# Redesigning an antibody Fv against the ATP synthase epsilon chain

Target, ATP synthase epsilon chain: MAGSTMEVNIVSAARPVWSGTAKSVTIPAYAGGMGILPDHEPVLTVIKEGTVMVVEPDGGKRSFEVTDGFISFDSNKLTVVVEHARSIANAAPDETSMMTVGDGFEGRRQNRQERGRN

Starting Fv, numbered sequentially along each chain: VH: QVQLQQSGPRLVRPSQTLSLTCAISGDSVSNRRSRWSWIRQSPSRGLEWLGRTLYVDEWTNDYAVSVKSRITVNPDTSRNQFTLQLNSVTPEDTALYYCARRYRDRDTPSLGLLDYWGQGTLVTVSS VL: QSALTQPASVSGSPGQSITISCTGTSSDVIDLNLVNWYQQHPDKAPKVLLYEVSKRASGVSSRFSGSKSGNTASLTISGLQAEDQADYHCSSMTMLFVDVFGGGTKLTVL

Predicted starting complex, target first:
Amino acid sequence: MAGSTMEVNIVSAARPVWSGTAKSVTIPAYAGGMGILPDHEPVLTVIKEGTVMVVEPDGGKRSFEVTDGFISFDSNKLTVVVEHARSIANAAPDETSMMTVGDGFEGRRQNRQERGRN
Amino acid sequence: QVQLQQSGPRLVRPSQTLSLTCAISGDSVSNRRSRWSWIRQSPSRGLEWLGRTLYVDEWTNDYAVSVKSRITVNPDTSRNQFTLQLNSVTPEDTALYYCARRYRDRDTPSLGLLDYWGQGTLVTVSS
Amino acid sequence: QSALTQPASVSGSPGQSITISCTGTSSDVIDLNLVNWYQQHPDKAPKVLLYEVSKRASGVSSRFSGSKSGNTASLTISGLQAEDQADYHCSSMTMLFVDVFGGGTKLTVL
Repeated sequence: MAGSTMEVNIVSAARPVWSGTAKSVTIPAYAGGMGILPDHEPVLTVIKEGTVMVVEPDGGKRSFEVTDGFISFDSNKLTVVVEHARSIANAAPDETSMMTVGDGFEGRRQNRQERGRN
Repeated sequence: QVQLQQSGPRLVRPSQTLSLTCAISGDSVSNRRSRWSWIRQSPSRGLEWLGRTLYVDEWTNDYAVSVKSRITVNPDTSRNQFTLQLNSVTPEDTALYYCARRYRDRDTPSLGLLDYWGQGTLVTVSS
Repeated sequence: QSALTQPASVSGSPGQSITISCTGTSSDVIDLNLVNWYQQHPDKAPKVLLYEVSKRASGVSSRFSGSKSGNTASLTISGLQAEDQADYHCSSMTMLFVDVFGGGTKLTVL
């Protein structure tokens, strides 16, 4: 109906991490970053540890640091299944990283030193 | 060199809990590139993956659907080991039990491989 | 019953080549690009031979090779030797992070 969007679900350990609507998603495929757009052909493939970037319909961006995992895309539904994921601030070359507020899960990790920003 | 040393009872009565321990040397149970699995083997089912534990910012467990209601895998960082607990056992749980490490090399884009295995523990469930 | 199907047994004479197949029941569940092969001698734990279809683990002879075509992965052992007599298991990983094993193939060296 409304063109140019897809549903996105990011799942970790069978637990929802984030879901929402997107006009594009970039995933860390084996051969490098892979872009998923609405009406992309069905795909089922392995992804490597890296960053998933979601561009929302309004142009907002969300980034997630993910472990190795899988993606499944079909019929404008993208599912990202990983062992672990967390939201990170989007790091632009000329801007300070920030965490995007939205409908997704955000959580404090027990004062850990690990960063998704790198 | 990584070594996995198993321990635990070899005879368990039906309806009781099977408990096995896998002690790790040469790696850490909390290594973010390692997944610590339990696998069993029987003539009728071959190799059967049961579940795993892993640490990436937090502890995560995944279990096979066939045993999910009965299984717990617990890490123990102070002793550098992980355990299998399988509740309400029946004779169908009689098998050779292995612990194993699935390891993902940081420099390769893969989900890893089961590169080190414990020595195996034959557990008989019988009354 | 396994999502990966292997022949129950295979045999060959010293010096021959043999091939063990591993066929998935559905490519939607099993990614055959992740197929690993394990060798298991009697009374021993499995030991990795190949990973990601065709890559040899450290110390594994070039006599062991792997391939895939369609929904079938294959392990080939060339120059068969007596010590190759063992069980051979294929495995892969599902989207639920479950390791799935084939039923195993007993190789007999005649």

All structures and binding outcomes here were computed, not measured.

## Trial 1

VH Arg102→Lys with VL Met95→Phe was predicted to be beneficial, and both changes were kept. VH position 102 made no stable target contact with either side chain. VL Met95 had rested against target Phe70 and Val81, whereas the phenylalanine met only Phe70, in a different binding pose. Pairing two aromatic rings may have helped, but neither change was tested alone.

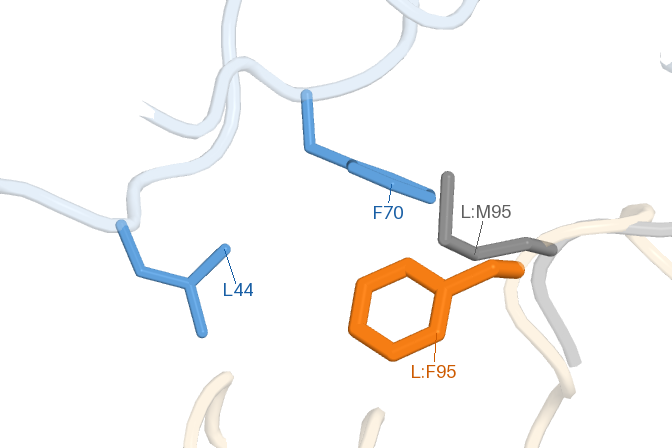
VL Met95→Phe near target Leu44 and Phe70, with the old binder overlaid on the new pose (old side chain gray, new orange, target residues blue). Only one of the repeated predictions is pictured each time, with dashes for its possible hydrogen bonds; the text counts only contacts that most of the models share.

## Trial 2

VH Leu54→Phe was predicted to be beneficial and was carried forward. Leucine had only grazed target Glu83, while phenylalanine packed against it. The pose shifted, and VH Asp57 gained a hydrogen bond to target His84. The larger ring probably filled the space beside the glutamate better.

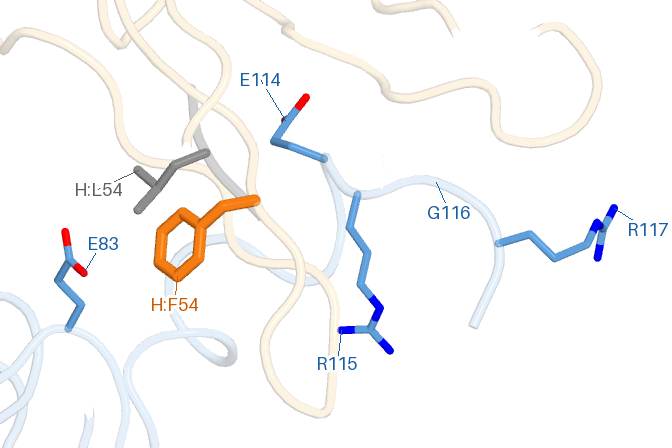
VH Leu54→Phe beside target Glu83.

## Trial 3

Combining VH Arg35→Asp with VL Leu32→Ile was predicted to be strongly deleterious, and the pair was dropped. The arginine had formed a salt bridge with target Glu83, and the leucine had lain against target Leu44, Thr45 and Phe70. The variant could not be placed reliably. Repulsion between the new aspartate and Glu83 was a plausible cause, though the isoleucine may have contributed.

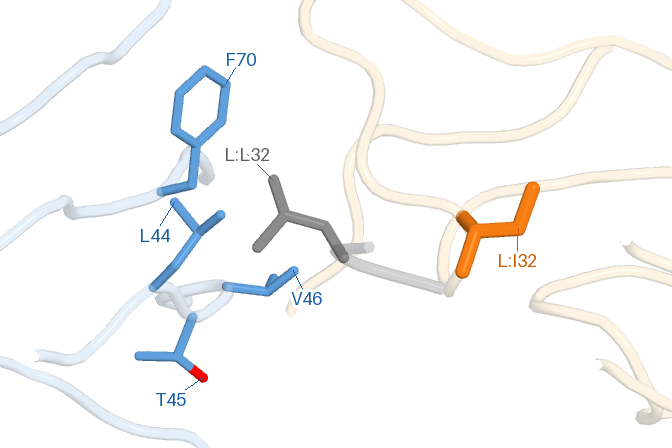
VL Leu32→Ile, overlaid on the earlier pose, with target Leu44, Thr45, Val46 and Phe70.

## Trial 4

VL Asp31→Ile was predicted to be neutral and was not adopted. Aspartate had made no lasting contact, while isoleucine reached target Leu44. This added hydrophobic contact brought no evident advantage.

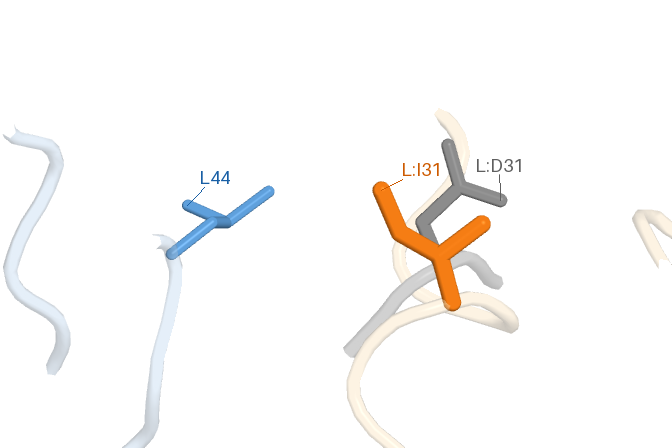
VL Asp31→Ile near target Leu44.

## Trial 5

Together, VH Arg52→Lys, VH Phe54→Trp and VL Phe97→Tyr were predicted to be deleterious, and none was kept. Lysine preserved the salt bridge to target Glu83 but lost arginine's packing there, while tryptophan touched His84 as well as Glu83. Tyrosine hydrogen-bonded to the backbone of target Val81 but gave up Gly69 and Phe70. The shifted pose also brought VH Asp62 near target Glu83, so lost packing and like-charge repulsion may have outweighed the gains.

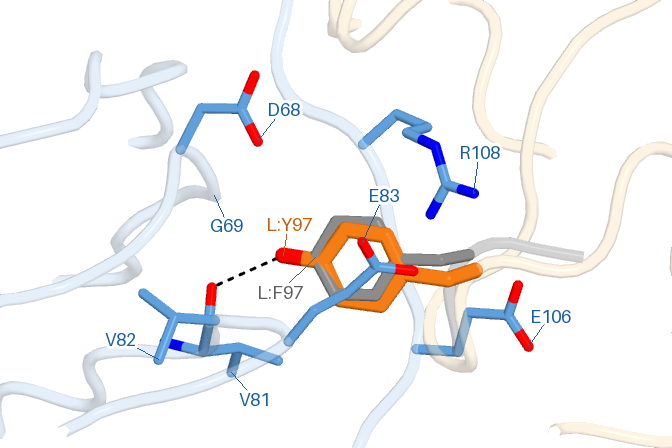
VL Phe97→Tyr near target Gly69, Val81, Val82 and Glu83, with the old binder overlaid on the new pose.

## Trial 6

On its own, VH Arg35→Lys was predicted to be strongly deleterious and was discarded. Lysine still bridged to target Glu83, but the pose moved. VH Arg33 lost its salt bridge to target Glu49, and VH Asp57 lost its hydrogen bond and packing with target His84. Positive charge was apparently insufficient: arginine's longer reach and flat guanidinium group may have set the geometry for other contacts.

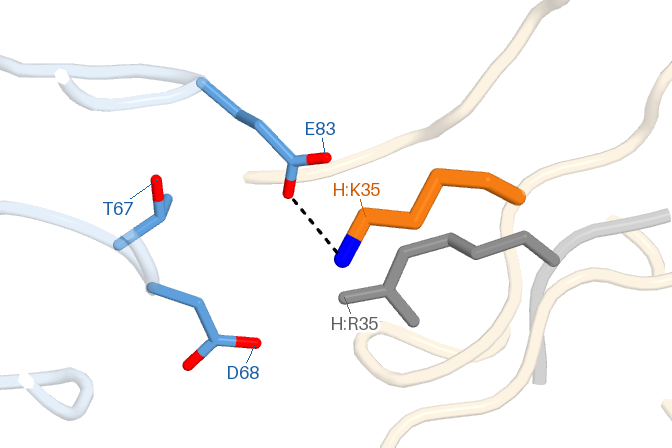
VH Arg35→Lys with target Thr67, Asp68 and Glu83.

## Trial 7

VH Thr108→Ser with the reversion VL Phe95→Met was predicted to be neutral, leaving the best design so far unchanged. Serine retained the backbone hydrogen bond to target Tyr30, methionine still met target Phe70, and VL Leu32 picked up target Val46 as the pose shifted. An aromatic ring at VL position 95 therefore seemed dispensable.

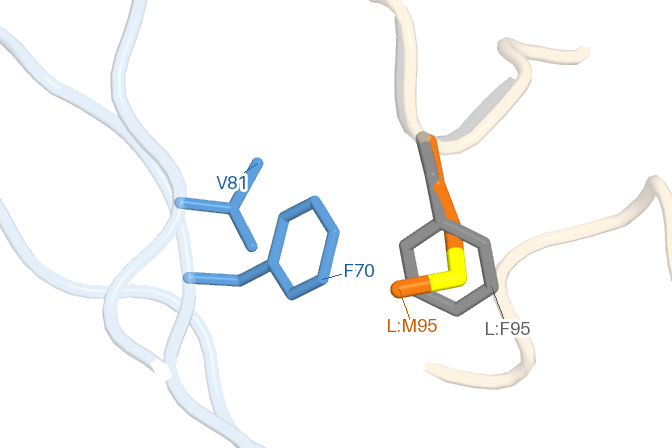
VL Phe95→Met beside target Phe70 and Val81.

## Trial 8

The set VH Arg33→Leu, VH Thr60→Arg and VH Thr108→Lys was predicted to be strongly deleterious and was rejected. Leucine removed a salt bridge to target Glu49, while lysine kept the backbone bond to target Tyr30. Unlike threonine, VH Arg60 packed against and hydrogen-bonded to target His84, but VH Val56 lost its packing there and VH Asp57 let go of it. That exchange, along with the missing salt bridge, could have been costly.

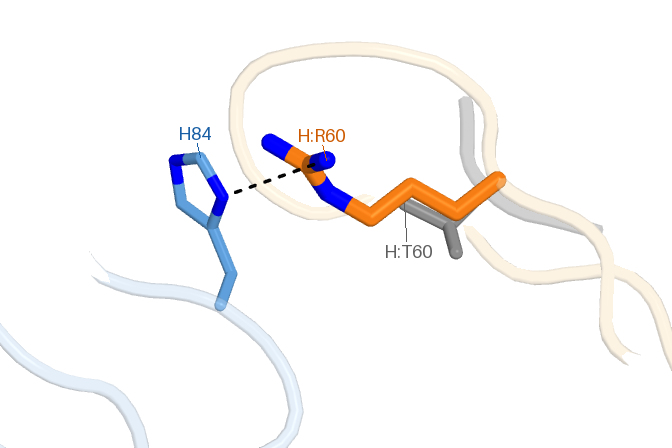
VH Thr60→Arg near target His84, with the old binder overlaid on the new pose.

## Trial 9

VL Asp28→Thr, VL Ile30→Val and VL Phe97→Ile were jointly predicted to be beneficial, and all were retained. The first two positions had no persistent contact before or after. VL Ile97 lost target Gly69 but kept Phe70, Val81, Val82 and Glu83. In the adjusted pose, VH Arg35 packed against target Glu83, and VH Asp62 met target Ala13 and hydrogen-bonded to the Ala14 backbone, although VH Asp57 lost its packing with target His84. The smaller side chain might have allowed this reseating, but its effect was not isolated.

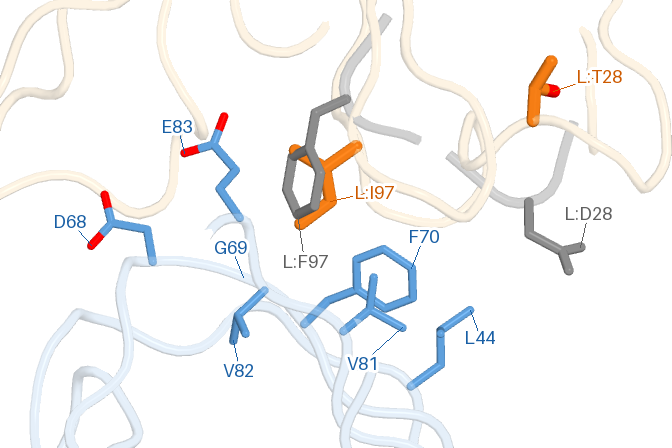
VL Phe97→Ile and VL Asp28→Thr with target residues including Leu44, Phe70, Val81 and Glu83.

## Trial 10

Pairing VH Val56→Phe with VH Asp57→Glu was predicted to be deleterious, so neither stayed. Phenylalanine added contacts with target Glu49 and Val66 but lost valine's backbone hydrogen bond to His84. Glutamate maintained the salt bridge to target Arg86, yet its extra length brought it against target Glu65, where repulsion probably counted against it.

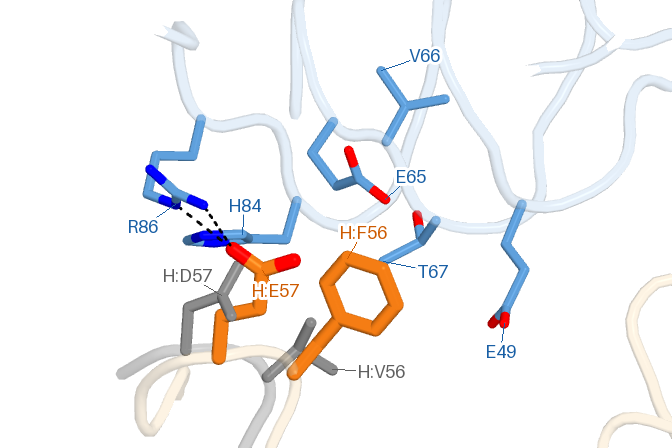
VH Val56→Phe and VH Asp57→Glu with target Glu49, Glu65, Val66, Thr67, His84 and Arg86.

## Trial 11

VH Thr108→Gly plus the reversion VL Ile97→Phe was predicted to be neutral and was set aside. Glycine's backbone bonded to target Lys48 instead of Tyr30, and VH Asp105 and VH Arg106 also gained backbone bonds to Lys48. Phenylalanine recovered target Gly69, while the VH contacts gained in trial 9 disappeared. These gains and losses may have cancelled.

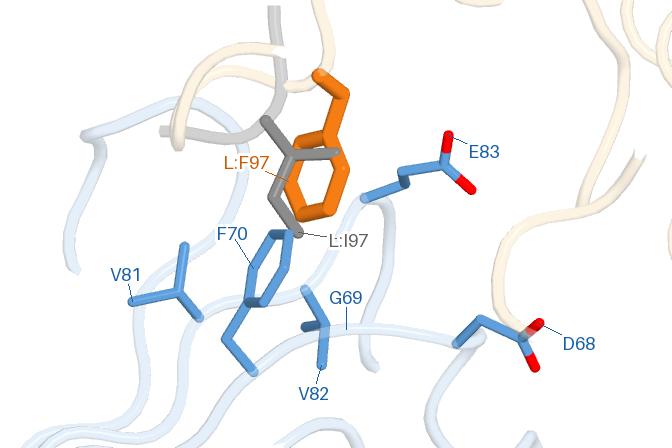
VL Ile97→Phe among target Gly69, Phe70, Val81, Val82 and Glu83.

## Trial 12

A variant carrying VH Phe54→Arg, VH Glu58→Trp and VL Val98→Ile was predicted to be strongly deleterious and went no further. The phenylalanine had packed against target Glu83, the glutamate had met target His84, and the valine had brushed target Ala13. No trustworthy pose emerged, so contacts could not reveal which change did the damage.

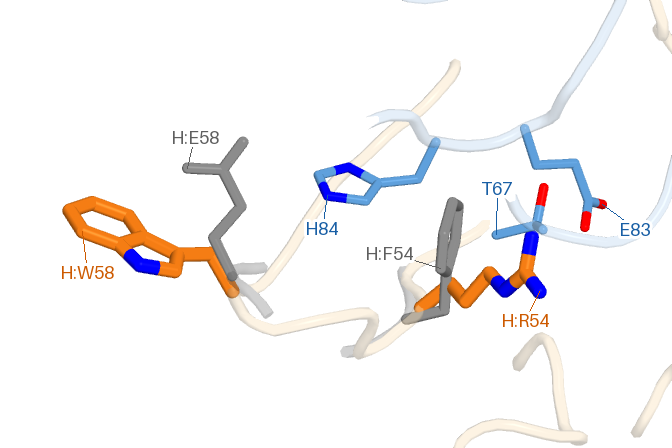
VH Phe54→Arg and VH Glu58→Trp, overlaid on the earlier pose, with target Thr67, Glu83 and His84.

## Trial 13

VH Thr108→Gly, VH Leu111→Ser and VL Leu96→Gly were predicted to be strongly deleterious as a group and were dropped. The Fv took a different pose, without the backbone bond to target Tyr30. VH Leu111 had covered target Asp68 and Gly69, but serine met Phe70 instead. VL Leu96 had leaned on target Ala13, but glycine merely skimmed Phe70 and Val81. Since VH Gly108 appeared tolerated in trial 11, losing the leucines' bulk was the likelier cause.

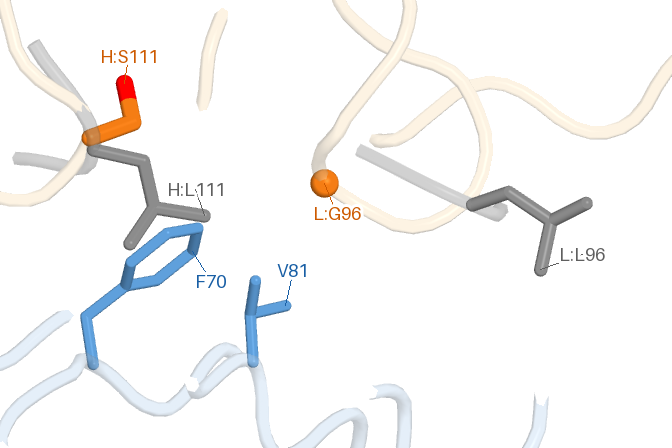
VH Leu111→Ser and VL Leu96→Gly near target Phe70 and Val81, with the old binder overlaid on the new pose.

## Trial 14

VL Asp31→Ile, repeated on the best design so far, was now predicted to be beneficial and was kept. Both side chains only brushed target Leu44. VH Asp57 regained packing with target His84, while VL Leu32 lost target Val46. These contacts did not clearly explain the gain, though the contrast with trial 4 suggested a dependence on the changes adopted in trial 9.

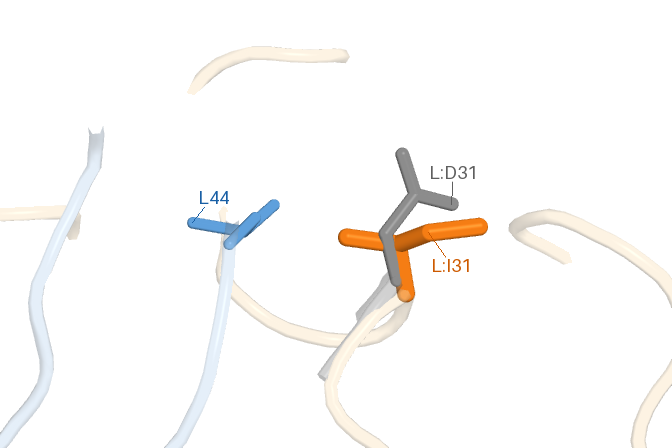
VL Asp31→Ile beside target Leu44.

## The final design and what the target wants

The best design overall came from trial 14: VH: QVQLQQSGPRLVRPSQTLSLTCAISGDSVSNRRSRWSWIRQSPSRGLEWLGRTFYVDEWTNDYAVSVKSRITVNPDTSRNQFTLQLNSVTPEDTALYYCARKYRDRDTPSLGLLDYWGQGTLVTVSS VL: QSALTQPASVSGSPGQSITISCTGTSSTVVILNLVNWYQQHPDKAPKVLLYEVSKRASGVSSRFSGSKSGNTASLTISGLQAEDQADYHCSSMTFLIVDVFGGGTKLTVL

It carried VH Leu54→Phe and Arg102→Lys, plus VL Asp28→Thr, Ile30→Val, Asp31→Ile, Met95→Phe and Phe97→Ile. It was predicted to be far better than the start, with a confidently modelled interface.

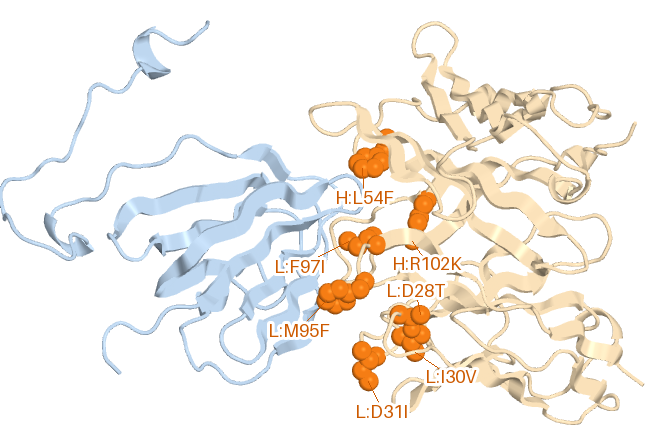
The final complex, with the target pale blue, the binder pale orange and the changed side chains as orange spheres.

The predictions favored arginines facing the target's acidic residues: VH Arg35, Arg52 and Arg104 at target Glu83, VH Arg104 also at Asp68, and VH Arg32 and Arg106 at Glu49. At VH position 35, even lysine was a poor substitute. Nearby, they favored aromatic VH Phe54 against target Glu83, with compact VH Val56 and short, acidic VH Asp57 along target His84 and Arg86.

Hydrophobic side chains carried much of the rest. VL Leu32, Phe95 and Ile97 gathered around target Phe70, with methionine apparently acceptable at VL position 95 and phenylalanine at 97, while VH Leu111 and VL Leu96 supplied further bulk. The predictions disfavored variants that put acids near target Glu83 or Glu65, stripped away those last two leucines, or displaced existing contacts with target His84, although each of these lessons came from combined changes.